Q: What surface of the target, a PhoU domain-containing protein from Desulfarculaceae, does this nanobody cover?

A: A mostly helical patch, where acidic side chains lie beside glycines and hydrophobic residues.

Q: Here are the sequences, numbered sequentially along each chain, without an antibody scheme.

Target: MGGDFHTNYREENLISRLESSRQSAWTRQLMQLGDCVDELAQKLAMKLVNGNLIETKSQRDVEEQLAGCLGSLLNAEDFDIQYAIANFRNLVPQANRISLYVTAFIIERLIDHRSVVDIYGTDEEIYAVVNTEVTGMIR

Starting binder: QVQLVESGGGLVQPRGSLRLSCAASGFSLRSFNMSWYRQAPGKEREMVSTITNFDGSTNYSDSVKGRFTISRDNAKNTVYLHMNSLKPEDTAVYYCNAKRGFKDPWGQGTQVTVSS

This is the structural model for those sequences.
């Protein structure tokens, strides 16, 4: 509490609490993600492969790549996240940010992995599967 | 119980080689960025090498570039530092670090001594 803020004390307090609340919500989502990286990666790999959205020589390798993607998200700065999802911002209305990050990885990076034969799902189909699992584990 | 345990340190002659290992238990390395740091007596801990989980990109401090190689083996849940052309200046305690979001565990360190 500095000396010169007598004149706007309540307004500064409210703004600080609102910013703290938004940061707390995102922080909570990242902590929830951190508690389920391996489970989420396993389930995503299973759903994507069993749903015939991805053809792979190894579901285990897809799982490893997805776990790596989720780990990179947990270490990413906001700018890096925005850059990664830039081409997918308008994929669906009010898209989930974690789900977009994972979807962008699948479409732009996972296709190049040696174990991945092809990606058959449309961008929207992949997002739908990803978002179902993400929102099922991270509230 | 999250734990990192370094091994492979010891006494070595100049121009010699060592391989350090960092084994993780209680968690899977596959989603963590892994790093080696070192601390010589009377000096601050400094970064030696990093390897990212996502694309395996590596980075090295200028003082070790070309002599040290970091690698990871997710199946063994272990990261390595291959150290070649060792110099007395490389004498330090070497620490392993894993980083993922709010998780930042450190090992207890392994001593590397290069005789002068």
């Amino acid at each position: 509490m500095g000396g010169d803020f007598h004149t706007n004390y309540r307004e500064e307090n409210l703004i600080s609490r609102l910013e703290s609340s938004r940061q707390s919500a995102w922080t909570r989502q990242l902590m929830q993600l951190g508690d389920c990286v391996d489970e989420l990666a396993q389930k995503l790999a299973m759903k994507l492969v069993n749903g015939n959205l991805i053809e792979t020589k190894s579901q285990r390798d897809v799982e490893e790549q997805l776990a790596g993607c989720l780990g990179s998200l947990l270490n990413a700065e906001d700018f890096d996240i925005q850059y990664a999802i830039a081409n997918f911002r308008n994929l669906v209305p009010q898209a989930n940010r974690i789900s977009l990050y994972v979807t962008a990885f699948i479409i732009e990076r996972l296709i190049d992995h040696r174990s991945v034969v092809d990606i058959y799902g449309t961008d929207e189909e992949i997002y739908a599967v990803v978002n179902t699992e993400v929102t099922g584990m991270i509230r | 119980q999250v734990q990192l345990v370094e091994s492979g340190g010891g006494l070595v002659q100049p121009r010699g080689s060592l391989r350090l290992s960092c084994a993780a238990s209680g968690f899977s390395l596959r989603s963590f960025n892994m790093s080696w740091y070192r601390q010589a007596p009377g000096k601050e801990r400094e970064m030696v090498s990093t390897i990212t989980n996502f694309d395996g990109s590596t980075n090295y401090s200028d003082s070790v570039k070309g002599r040290f190689t970091i690698s990871r083996d997710n199946a063994k849940n272990t990261v390595y530092l291959h150290m070649n052309s060792l110099k007395p200046e490389d004498t330090a305690v070497y620490y392993c670090n894993a980083k993922r979001g709010f998780k930042d565990p450190w090992g207890q360190g392994t001593q590397v001594t290069v005789s002068s």

What is the evidence?

A: Every structure and binding outcome is a computer prediction, not a measurement. Each variant is compared with the parent, the best design so far.

Q: Does S31->D in CDR1 strengthen binding?

A: No, predicted binding gets far weaker. The serine only grazes target V37, A67 and G71, and with aspartate no reliable pose emerges. A charge probably sits badly against this nonpolar spot.

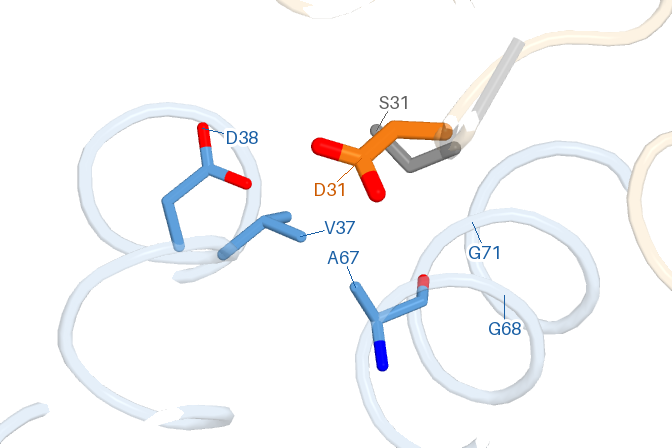
S31->D laid onto the parent's pose, with the old side chain gray, the new one orange, and target residues including V37, A67 and G71 blue. Here and below, any dashes link polar atoms that lie close in one sampled model; the description keeps to bonds found in a majority of the models.

Q: How would F54->W in CDR2 change the interaction?

A: It likely wouldn't change its strength, so the parent stays. Phenylalanine rests against target C69, S72, F105 and R109, while tryptophan keeps only S72. The contacts don't explain why that loss costs so little.

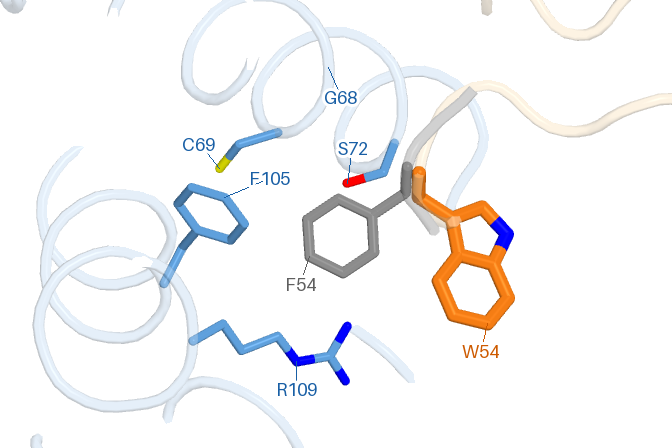
F54->W beside target C69, S72, F105 and R109.

Q: In which direction does F54->Y shift affinity?

A: Neither; predicted affinity is about the same, and F54 remains. Tyrosine also leans only on target S72, which suggests that an aromatic ring matters more than its exact contacts.

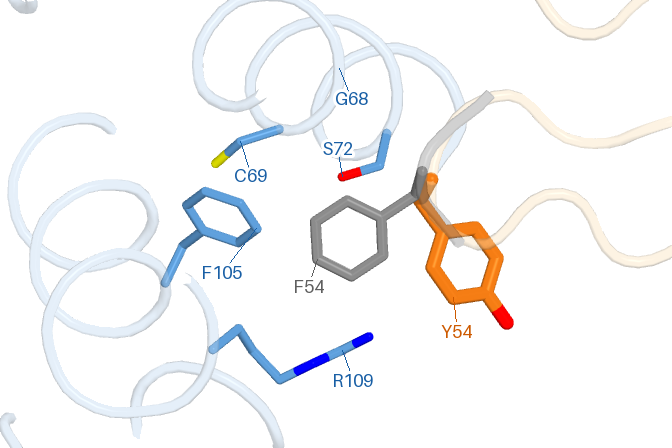
F54->Y beside target C69, S72, F105 and R109.

Q: Is the D55->E variant, in CDR2, a stronger binder than the parent?

A: Yes, it is predicted to be stronger and becomes the parent. Aspartate makes no lasting contact, whereas glutamate just reaches target R109. The extra methylene may bring the negative charge closer to that arginine.

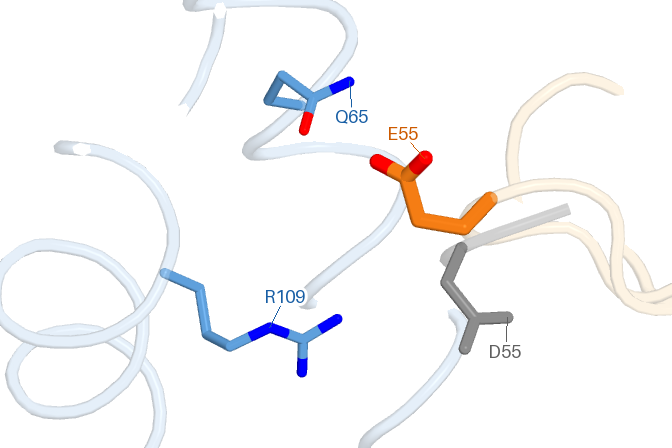
D55->E with target Q65 and R109.

Q: How does N33->D in CDR1 affect the thermodynamic favourability of binding?

A: It goes down sharply in the prediction. Asparagine merely brushes target N75, and the variant has no dependable placement. So light a contact doesn't explain the loss, though the new charge may be costly to bury.

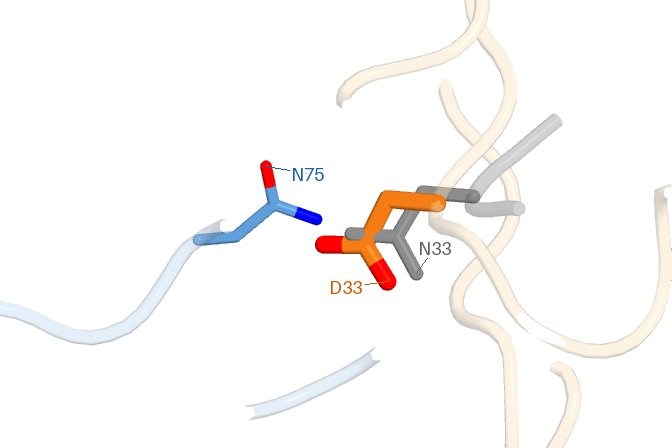
N33->D with target N75.

Q: Does the N53->H variant, in CDR2, bind less or more avidly than the parent?

A: Far less avidly, as modelled. Asparagine hydrogen-bonds to the backbone of target G68. Histidine keeps that bond, adds others to target S72 and presses on both residues, but the backbone of binder K99 loses its hydrogen bond to target N75. The larger ring may nudge CDR3 out of place.

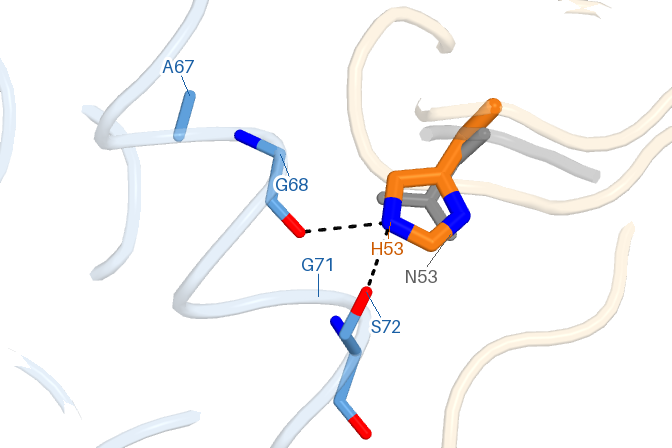
N53->H near target G68 and S72.

Q: Does S28->Y in CDR1 strengthen binding?

A: Yes, predicted binding strengthens, and Y28 joins E55 in the parent. Serine hardly reaches target D38, while tyrosine lies against it, probably covering more surface.

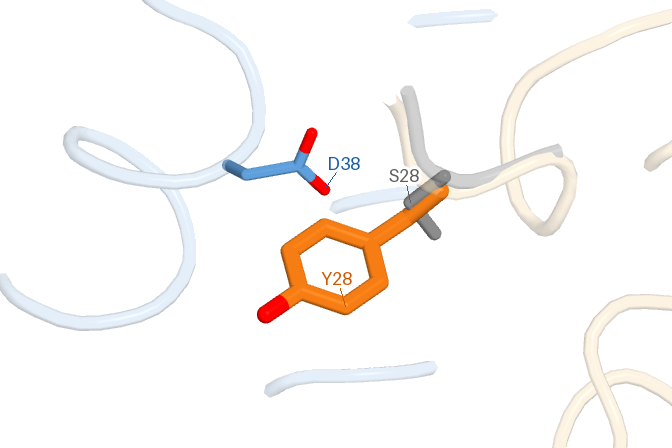
S28->Y with target D38.

Q: How would N53->V change the interaction?

A: It is expected to strengthen it, so V53 is carried forward. Valine trades the hydrogen bond to target G68 for packing against that residue. Binder S31, F54 and framework N74 gain packing with target A67, S72 and E64, respectively. The parent's salt bridges from binder R30, E55 and K103 to target E64, R109 and D35 disappear. A compact nonpolar side chain may let the binder settle closer over the glycine.

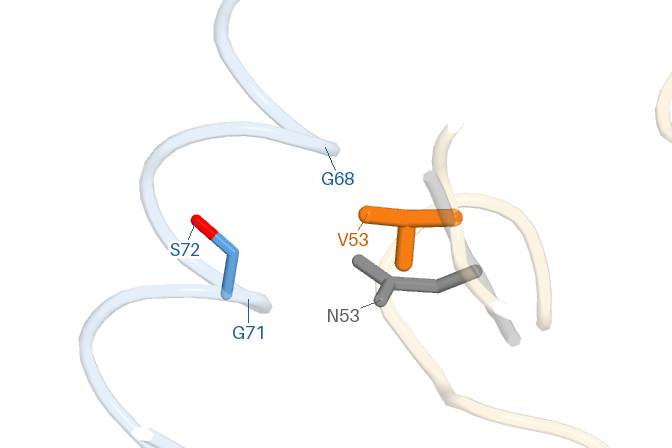
N53->V near target G68, G71 and S72.

Q: Which way does R100->K in CDR3 shift affinity?

A: Downward; predicted affinity drops steeply. Arginine hydrogen-bonds to the backbone of target G34 and lies along V37, G71 and L74. Lysine yields no trustworthy pose, so positive charge alone seems insufficient.

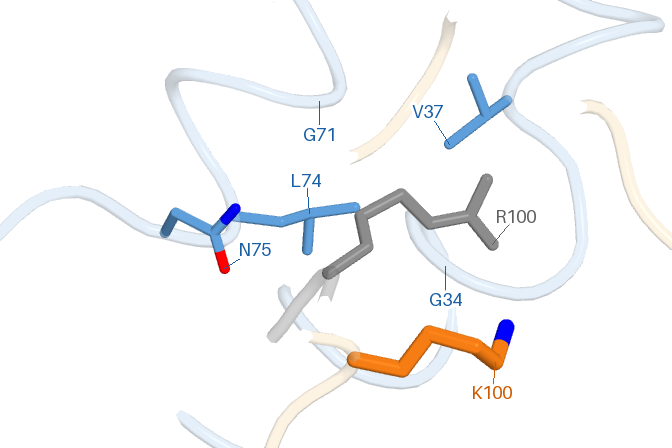
R100->K laid onto the parent's pose, with target G34, V37, G71 and L74.

Q: Is the S31->G variant a stronger binder than the parent?

A: No, it is predicted to be much weaker. Serine now sits against target A67, and with glycine the binding pose becomes uncertain. Removing the side chain may both lose that contact and loosen the loop.

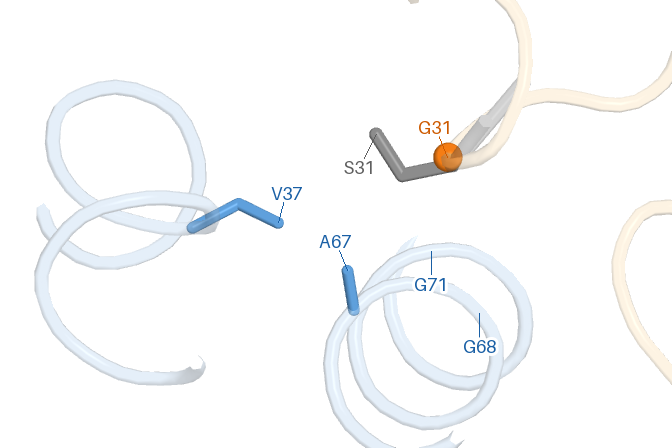
S31->G laid onto the parent's pose, with target V37, A67 and G71.

Q: How is the favourability of binding affected by Y28->I?

A: Computed favourability goes down a long way. Isoleucine still touches target D38, but binder R30 and N74 lose packing against target E63 and E64, and binder V53 shifts from target G68 to S72. Binder K103 regains its salt bridge to target D35, apparently without compensating. The tyrosine ring may help seat the neighbouring loops.

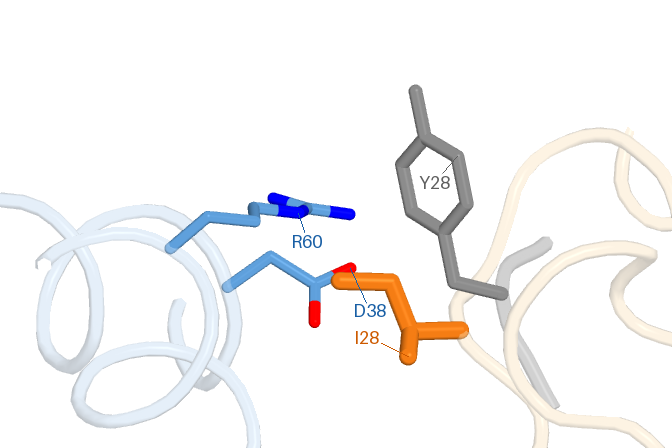
Y28->I with target D38 and R60.

Q: Does the R30->S variant, in CDR1, bind less or more avidly?

A: Much less avidly, by prediction. Arginine forms salt bridges with target D38 and E63 and packs against E63 and A67. Serine offers only a hydrogen bond to the backbone of target E64. Binder Y28 picks up target Q42 and R60, while binder N74 loses its packing and K103 its hydrogen bond to target G34. The missing charge pairing is the likeliest cause.

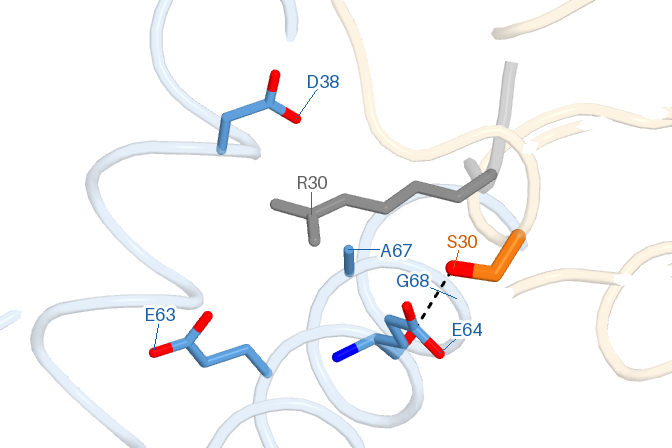
R30->S with target D38, E63, E64 and A67.

Q: Does F54->R strengthen binding?

A: No, modelled binding gets far weaker. In this parent the ring rests on target S72 and F105, and the arginine variant cannot be placed with confidence. A flexible, charged chain probably substitutes poorly for an aromatic face.

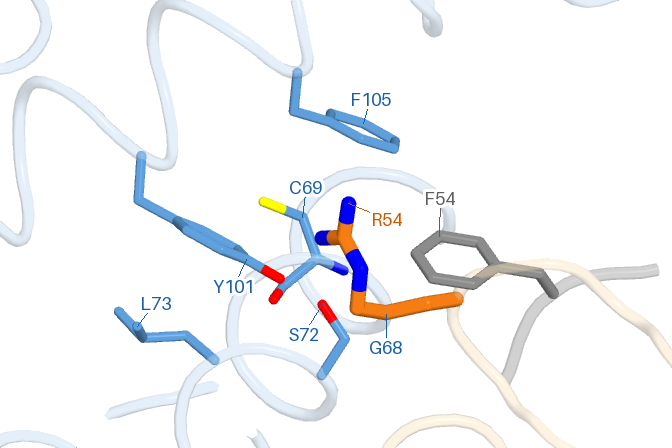
F54->R laid onto the parent's pose, with target C69, S72 and F105.

Q: How would R100->Y change the interaction?

A: It would likely weaken it greatly. Arginine's bond to target G34 and its packing along V37, G71 and L74 give way to an uncertain pose. Since neither lysine nor tyrosine serves, the site seems to need arginine's reach and hydrogen-bonding tip.

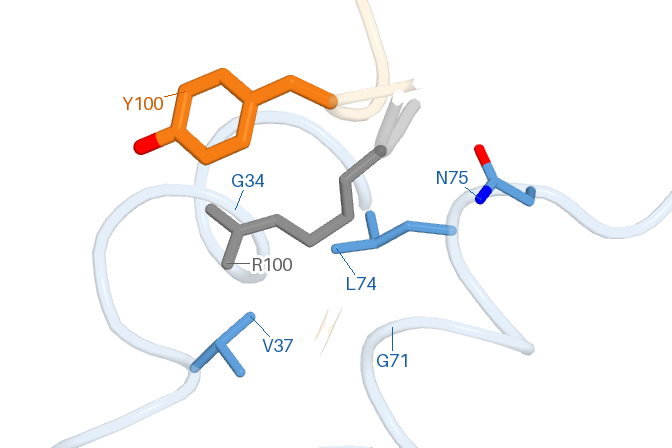
R100->Y laid onto the parent's pose, with target G34, V37, G71 and L74.

Q: In which direction does E55->W shift affinity?

A: Downward, by a large predicted margin. Glutamate now forms a salt bridge with target R114, and tryptophan leaves no convincing pose. It removes the charge pair and may also be too bulky.

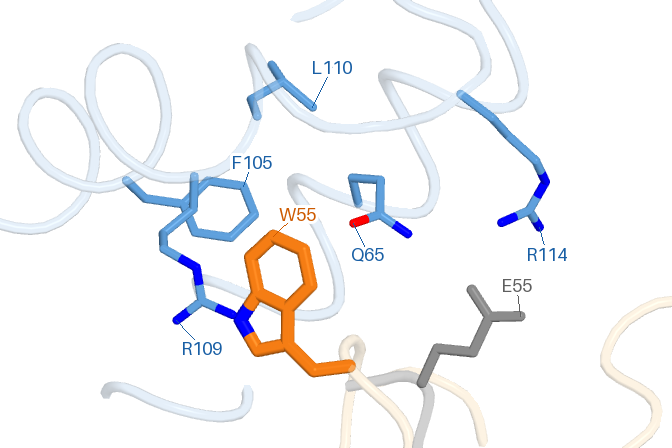
E55->W laid onto the parent's pose, with target F105, R109 and R114.

Q: Which design comes out best overall?

A: S28->Y + N53->V + D55->E, which has a confidently modelled interface and is predicted to bind far better than the start.

Its sequence: QVQLVESGGGLVQPRGSLRLSCAASGFYLRSFNMSWYRQAPGKEREMVSTITVFEGSTNYSDSVKGRFTISRDNAKNTVYLHMNSLKPEDTAVYYCNAKRGFKDPWGQGTQVTVSS

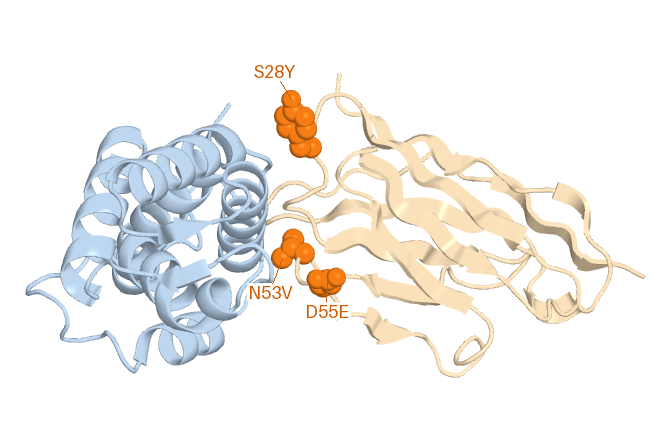
The whole final complex, with the target pale blue, the binder pale orange and the side chains of S28->Y + N53->V + D55->E as orange spheres.

Q: What does this target want from a binder?

A: The predictions favor arginine at binder position 30, facing target D38 and E63, and at 100, reaching the backbone of target G34. They favor tyrosine at 28 over target D38, serine at 31 against target A67, and compact valine at 53 over target G68. Position 54 suits an aromatic ring by target S72, and 55 a glutamate near the target's arginines.

In the modelled complex, binder F102 also covers target T27 and M31, and the backbones of binder K99 and G101 hydrogen-bond to target N75, though no replacement tests these positions.

The predictions argue against aspartate at binder positions 31 or 33, glycine at 31, isoleucine at 28, histidine at 53, arginine at 54, tryptophan at 55, and giving up either R30 or R100.